The residue that sets this site apart is aspartate: four of them, with a glutamate close by, crowd a small surface on a cutinase family protein from Mycobacterium avium. Around these acids lie an alanine, a valine, a histidine, two adjacent prolines and a tyrosine, so the patch offers both negative charge and places for nonpolar or aromatic contact. The chain modelled may be one domain of the full protein.

Target, cutinase family protein: SPPPADGANDARDHIAEMVDRCPSTRLVLGGFSQGAAAVSMLAGVPPVGQRIGNFGSAPPLDPGLASKIAAVAVFGNPGNRFNTPLSTTGAFAGRAIDLCSDGDPVCVVGGRDRDAHHVYEDPPYPAQAAGFIAGRV

The binder is a nanobody, a single antibody domain that usually meets its target through three variable loops, CDR1, CDR2 and CDR3, sometimes helped by the framework between them. Residues in both proteins are numbered sequentially along the chains shown.

Starting nanobody, the first parent sequence: QVQLVESGGGLVQAEGSLRLSCLVSGDTSMDGILGWYRQAPGKQREFVARISGQGSTFYADSVRGRFTISKDNSKKTLYLQMGSLQPEDTAVYYCRLPSEDGYWGQGTQVTVSS

Folding the sequences together gives this model.
Amino acid sequence: SPPPADGANDARDHIAEMVDRCPSTRLVLGGFSQGAAAVSMLAGVPPVGQRIGNFGSAPPLDPGLASKIAAVAVFGNPGNRFNTPLSTTGAFAGRAIDLCSDGDPVCVVGGRDRDAHHVYEDPPYPAQAAGFIAGRV
Amino acid sequence: QVQLVESGGGLVQAEGSLRLSCLVSGDTSMDGILGWYRQAPGKQREFVARISGQGSTFYADSVRGRFTISKDNSKKTLYLQMGSLQPEDTAVYYCRLPSEDGYWGQGTQVTVSS
């Protein structure tokens, strides 16, 4: 599968196109697992600490485009293992919710429950994300 | 490959009880997360309950306090004890292993009459 940097660059192109077409638009970004890593790159946050590895490298959103992002919701974000959650780190700090299920080894230091990475479509995670987003549109 | 077979459904009066079973067979263990889901006529499939490999449980608000999920690792069986049943609980009930990319059983029908 393609590295998260490709996803970040693709999202950047789509965001720029949407803003060009509708300059008053307000956007919401979401990402799960590798998608959360892509959103981290857009926020200017290295998704696996200082290492690039198989994730690649992509530039953050320009400030003008970043200002059009009203809310961010990420699930199973690998950056949590490096103490760089999007809720407190990078361009979306204060307007991002960063959801990590108990025991998910992708986002929990010492997490050992691989199935925990596959429960984000079930309660309570969709409702928590939707509630957060609704407060910011 | 993994196979899931649900059983124990049936017709029951409101306020009654049923116990559903899900036999898990194939190349898997009971150490992962297991869950129950249901689909009522004309509605989307919805989450009911899950149990982790370590025994931690989580329930949908609509069933919390009335349903109990459990498992027996030696019998490779997942259970759902359903109490205080209401007509709104009428649905086909499915068990699932989320880590197996959407493996679903064929389901067992539960019908709660008033």

Structures and outcomes alike are computed, not measured: each change in binding reflects how a structure prediction model rates that variant's interface. Whether any of these nanobodies binds in reality is unknown. Each mutant is compared with the parent sequence of the moment, and replaces it only if its predicted binding is better.

The first mutation is L97M, in CDR3. In the parent sequence the model does not settle on a clear placement of the nanobody, so no contact can be assigned to Leu97. With L97M, binding is predicted to improve. Met97 now lightly touches the target's Asp115. Both side chains are nonpolar and similar in size, and with no reliable earlier contact to compare, the structures do not explain the gain. The mutant becomes the parent sequence.

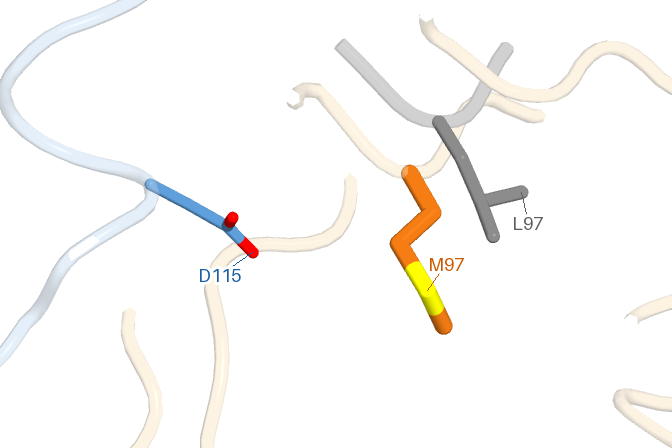
Close-up of L97M, with the old side chain in gray, the new one in orange and the target's Asp115 in blue. Each close-up shows one of several predicted models, with close polar atoms joined by dashes; the text goes by what most predictions agree on, which may be fewer bonds.

S52K changes a CDR2 residue. Ser52 of the parent sequence makes only slight contact with the target's Asp113, and lysine would bring a long, positively charged side chain to an acidic surface. For this binder, S52K is predicted to hinder binding. The model no longer places the complex clearly, so the contacts do not show why; the attraction of opposite charges is evidently not enough by itself in this prediction. The parent sequence keeps Ser52.

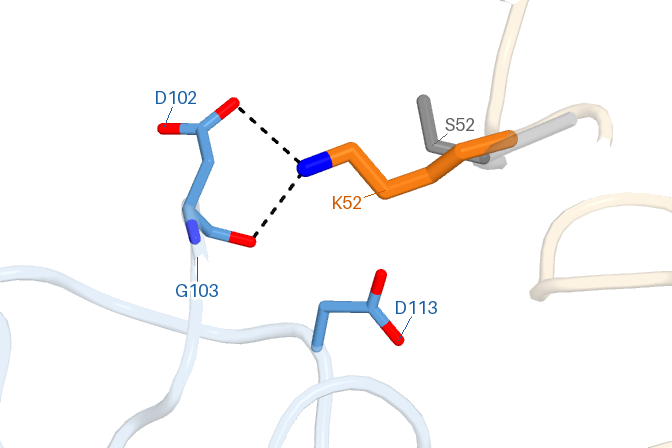
Close-up of S52K, with the target's Asp102, Gly103 and Asp113.

I33T lies in CDR1. Ile33 rests against the target's Asp113, Asp115, Ala116 and Val119, and its backbone hydrogen-bonds to Asp115. The likely effect of I33T is that predicted binding gets stronger. Thr33 hydrogen-bonds to Asp113 through both its backbone and its side chain, and still lies against Asp115. Elsewhere, the binder's Ser52 and Ser56 each gain a hydrogen bond to the target's Asp102, and Pro98 comes to rest on Val119. A plausible reason is polarity: threonine's hydroxyl can hydrogen-bond to an aspartate, which isoleucine's side chain cannot. The mutant is the new parent sequence.

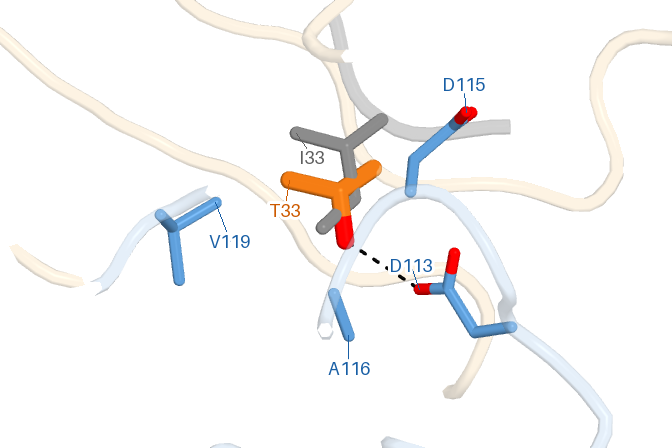
Close-up of I33T, with the target's Asp113, Asp115, Ala116 and Val119.

F58L returns to CDR2, where Phe58 of the parent sequence lies against the target's Pro123 and Pro124. With F58L, binding is predicted to weaken greatly. Leu58 keeps only slight contact with the two prolines, and Ser52 loses its hydrogen bond to Asp102. The binder's Arg50 gains a salt bridge with Asp122, yet the prediction still falls sharply. Leucine is nonpolar too, so the likely loss is the broad aromatic ring. Phe58 stays in the parent sequence.

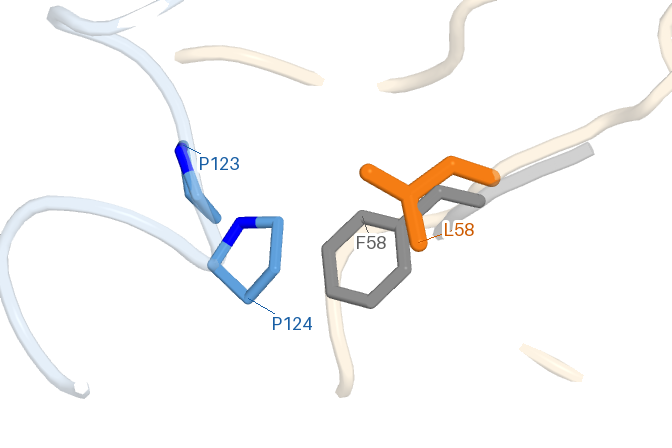
Close-up of F58L, with the target's Pro123 and Pro124.

F58Y changes the same residue, with its contacts to Pro123 and Pro124, but this time the substitute is also aromatic. For this binder, F58Y is predicted to be binding-neutral. Tyr58 lies against the same two prolines. Its ring probably does the work of phenylalanine's, with the added hydroxyl finding no new partner on the target. With no gain to carry forward, the parent sequence retains Phe58.

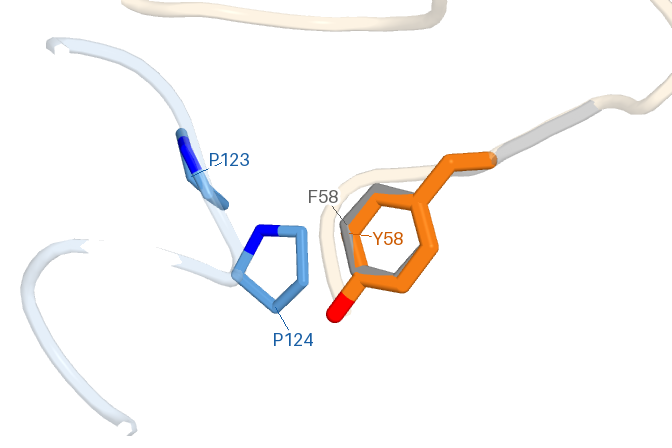
Close-up of F58Y, with the target's Pro123 and Pro124.

R50S is a mutation at the start of CDR2. Arg50 of the parent sequence rests on the target's Val119, and its side chain hydrogen-bonds to the backbone of Pro123. The likely effect of R50S is that predicted binding gets much weaker. The model loses a clear placement, so no contacts can be read for Ser50. One reasonable inference is that the site misses arginine's positive charge, given the acids nearby. Arg50 remains.

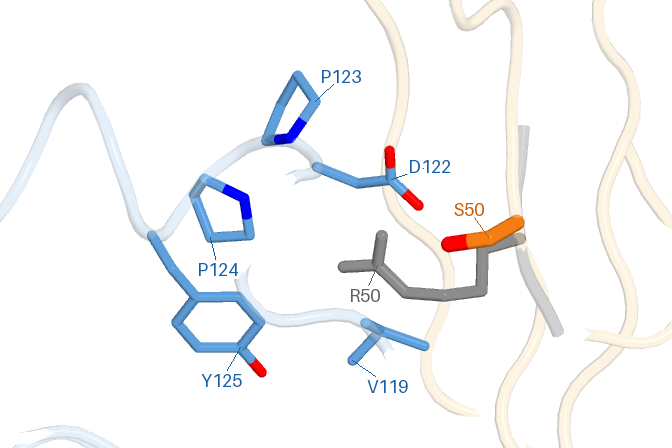
Close-up of R50S, with the target's Val119, Asp122, Pro123, Pro124 and Tyr125.

T33M puts a nonpolar side chain back into CDR1. Thr33 of the parent sequence hydrogen-bonds to the target's Asp113 through backbone and side chain, and touches Asp115. With T33M, binding is predicted to weaken greatly. Met33 lies against Asp115, Ala116 and Val119, and its backbone hydrogen-bonds to Asp115 instead of Asp113. Meanwhile Arg50 leaves Val119, and Ser52 and Ser56 both lose their hydrogen bonds to Asp102. As with isoleucine at this position, more nonpolar contact does not seem to make up for the missing hydroxyl. The parent sequence keeps Thr33.

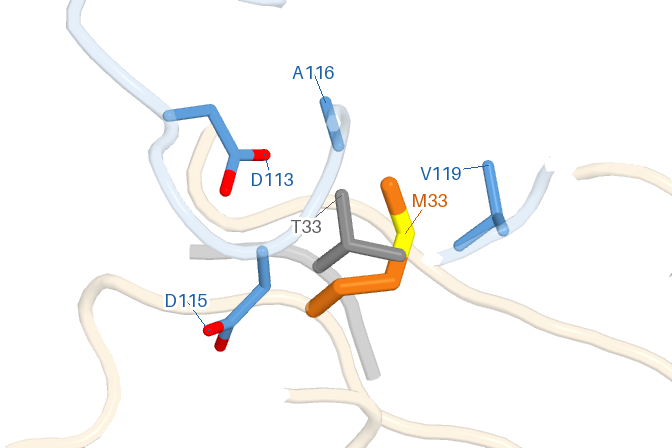
Close-up of T33M, with the target's Asp113, Asp115, Ala116 and Val119.

R50V replaces the same arginine, which sits on Val119 and hydrogen-bonds to the backbone of Pro123, with a compact nonpolar residue. For this binder, R50V is predicted to hinder binding severely. Again the complex has no clear placement, and Val50 has no contacts to interpret. Valine could in principle suit a neighbor like Val119, but it carries no charge and cannot hydrogen-bond through its side chain. Arg50 stays.

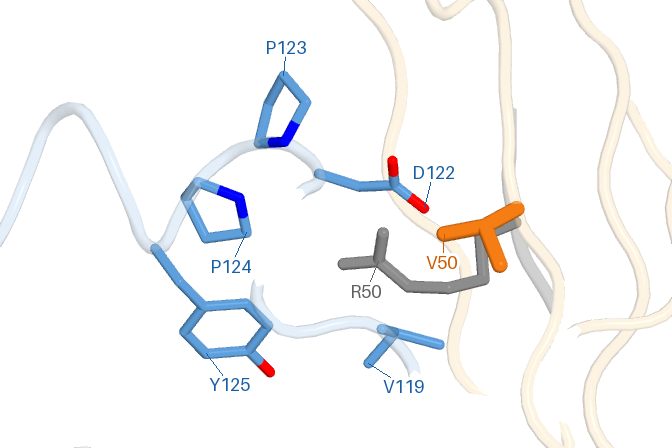
Close-up of R50V, with the target's Val119, Asp122, Pro123, Pro124 and Tyr125.

Q54S shortens a polar side chain in CDR2. Gln54 of the parent sequence makes slight contact with the target's Asp102. The likely effect of Q54S is that predicted binding gets neither stronger nor weaker. Ser54 does form a hydrogen bond to Asp102, but the prediction does not rise with it. Both residues are polar and uncharged, which may be all this position asks for. The parent sequence is unchanged.

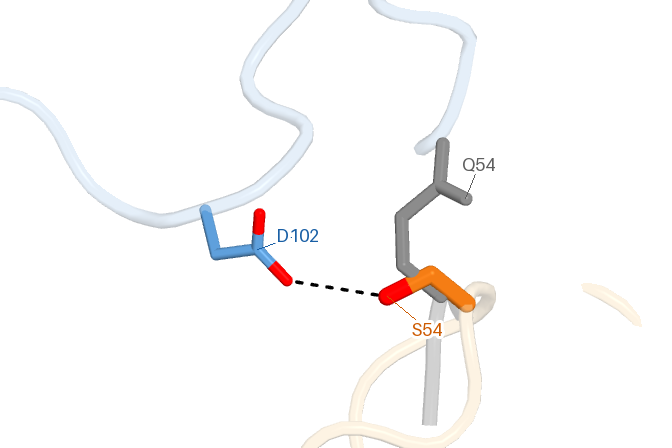
Close-up of Q54S, with the target's Asp102.

S56A removes a hydroxyl from CDR2. In the parent sequence, Ser56 hydrogen-bonds to the target's Asp102. With S56A, binding is predicted to weaken. Ala56 only grazes Asp102, and nearby Phe58 loses its contact with Pro123. The simplest inference is that the lost hydrogen bond matters, since alanine has nothing polar in its side chain to offer the aspartate. Ser56 is kept.

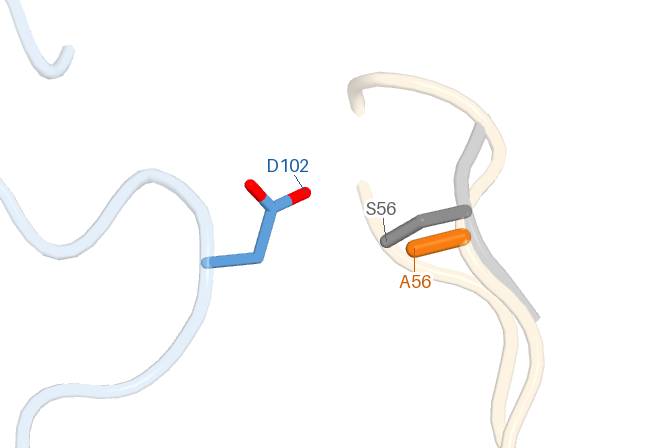
Close-up of S56A, with the target's Asp102.

R96P moves to CDR3, where Arg96 of the parent sequence lightly touches the target's Asp122. For this binder, R96P is predicted to hinder binding. Pro96 has no lasting contact with the target. The binder's Ser99 gains a hydrogen bond to Asp115, but this does not rescue the prediction. Losing a positive charge beside acidic residues is a likely cause. The parent sequence keeps Arg96.

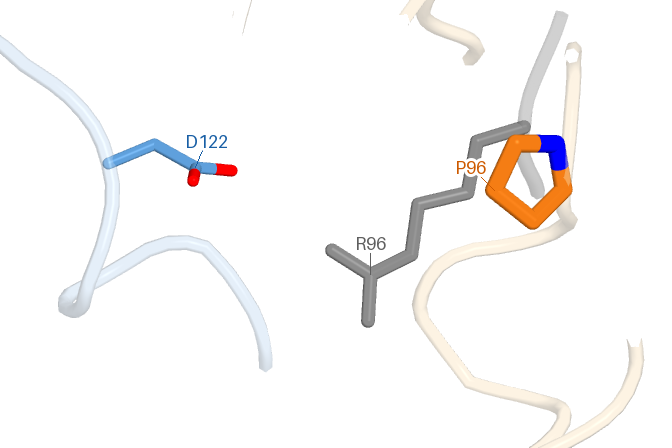
Close-up of R96P, with the target's Asp122.

R50Q offers a polar but uncharged substitute for Arg50, which in the parent sequence still contacts Val119 and hydrogen-bonds to the backbone of Pro123. The likely effect of R50Q is that predicted binding gets much weaker. Once more the placement becomes unclear. Glutamine can hydrogen-bond, so that ability alone does not appear to be enough; the missing charge remains a reasonable explanation. Arg50 stays in place.

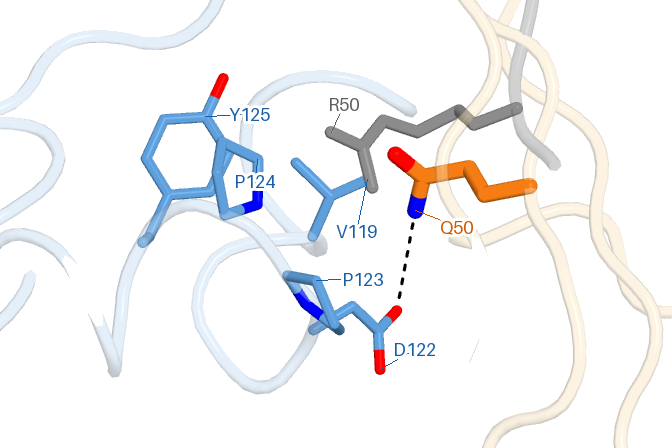
Close-up of R50Q, with the target's Val119, Asp122, Pro123, Pro124 and Tyr125.

D31E lengthens an acidic side chain in CDR1. Asp31 of the parent sequence has no lasting contact with the target. With D31E, binding is predicted to hold steady. Glu31 does not reach the target either, and the charge is the same, which fits the lack of effect. Elsewhere, the binder's Arg96 forms a salt bridge with the target's Glu121, without a visible benefit to the prediction. The parent sequence retains Asp31.

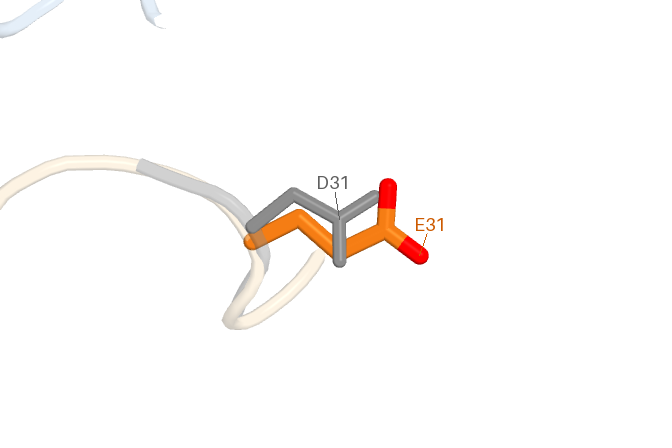
Close-up of D31E, with no target residue close enough to be drawn.

S52Y places a large aromatic residue in CDR2. Ser52 of the parent sequence now hydrogen-bonds to the target's Asp102. For this binder, S52Y is predicted to help binding greatly. Tyr52 lies against Asp102 and Ala116 and hydrogen-bonds to Tyr125, giving up serine's hydrogen bond to Asp102. Tyrosine probably suits this spot because it joins a broad ring to a polar hydroxyl. The mutant becomes the parent sequence.

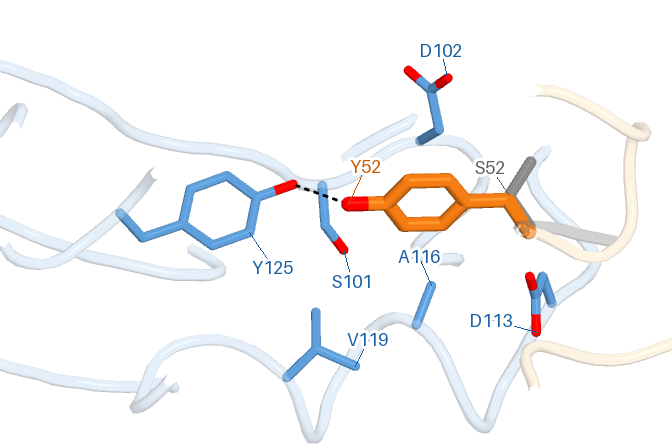
Close-up of S52Y, with the target's Ser101, Asp102, Asp113, Ala116, Val119 and Tyr125.

S99G strips the side chain from a CDR3 residue. Ser99 of the parent sequence has slight contact with the target's Asp115 and His118. The likely effect of S99G is that predicted binding gets neither stronger nor weaker. Gly99 keeps the same slight contacts, although neighboring Pro98 no longer rests on His118. Serine's small side chain evidently adds little here. The parent sequence keeps Ser99.

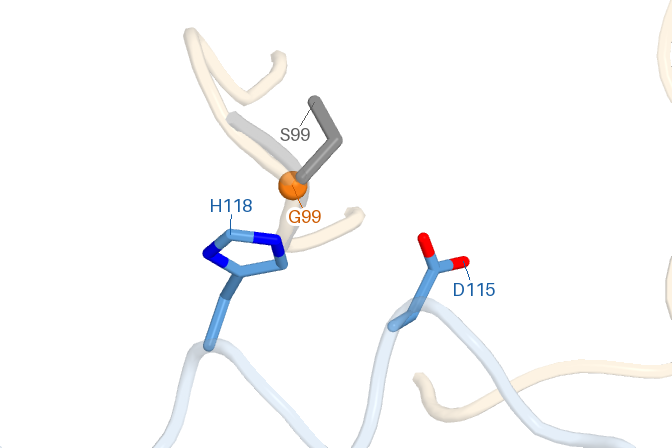
Close-up of S99G, with the target's Asp115 and His118.

R50W exchanges Arg50, with its contact to Val119 and its hydrogen bond to the backbone of Pro123, for a large aromatic residue. With R50W, binding is predicted to weaken greatly. The model gives no clear placement for the complex. Tryptophan supplies plenty of surface but no positive charge, so bulk does not appear to substitute for arginine. The parent sequence stands.

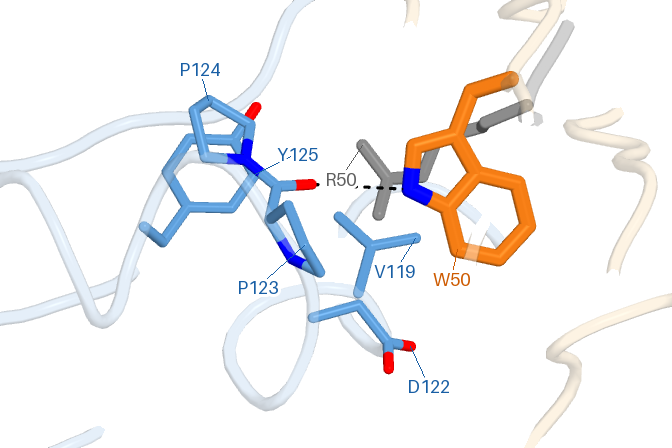
Close-up of R50W, with the target's Val119, Asp122, Pro123, Pro124 and Tyr125.

The best design by prediction is therefore the starting nanobody with L97M + I33T + S52Y. Its predicted binding is far better than that of the start, and the model now places it clearly.

Final nanobody: QVQLVESGGGLVQAEGSLRLSCLVSGDTSMDGTLGWYRQAPGKQREFVARIYGQGSTFYADSVRGRFTISKDNSKKTLYLQMGSLQPEDTAVYYCRMPSEDGYWGQGTQVTVSS

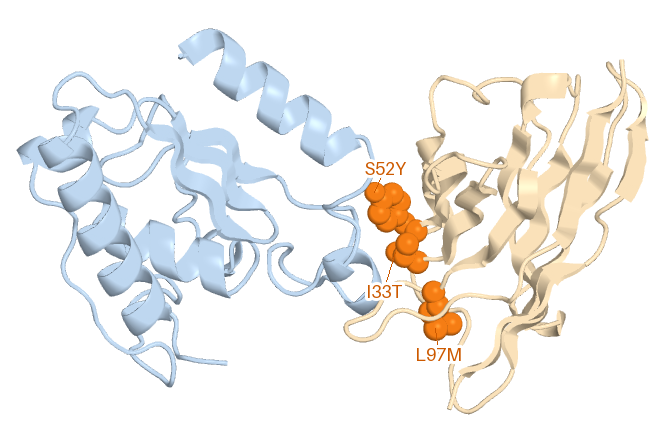
The whole final complex, with the target in pale blue, the binder in pale orange and the side chains that differ from the start as orange spheres.

What the predictions favor at this site is a binder that answers its acids with hydrogen bonds and well-placed positive charge, and covers its nonpolar parts with aromatic rings. In CDR1, position 33 wants a small side chain with a hydroxyl, as in Thr33 facing the target's Asp113; isoleucine and methionine both fare worse. In CDR2, position 50 wants arginine: serine, valine, glutamine and tryptophan are all predicted to be much weaker, and all lack its charge. Position 52 favors tyrosine, which reaches Asp102, Ala116 and Tyr125, whereas lysine did poorly there, though in an earlier parent sequence. Position 56 favors serine, for its hydrogen bond to Asp102, and position 58 needs an aromatic ring against Pro123 and Pro124, with phenylalanine and tyrosine about equal.

In CDR3, arginine is favored over proline at position 96, and in the final model it forms a salt bridge with Glu121. Methionine is preferred to leucine at position 97, for reasons the contacts leave open. Other contacts in the final model come from Tyr37 and Phe47 in the framework, which meet Asp122, and from Gly53 and Pro98; none of these was varied, so their importance is only suggested. Positions 31, 54 and 99 tolerated the single change tried at each.

The things to avoid are nonpolar side chains at position 33, any loss of arginine at position 50, and a nonaromatic residue at position 58. Nor should positive charge be added on the strength of the acids alone: the predictions reward it at particular positions, not everywhere.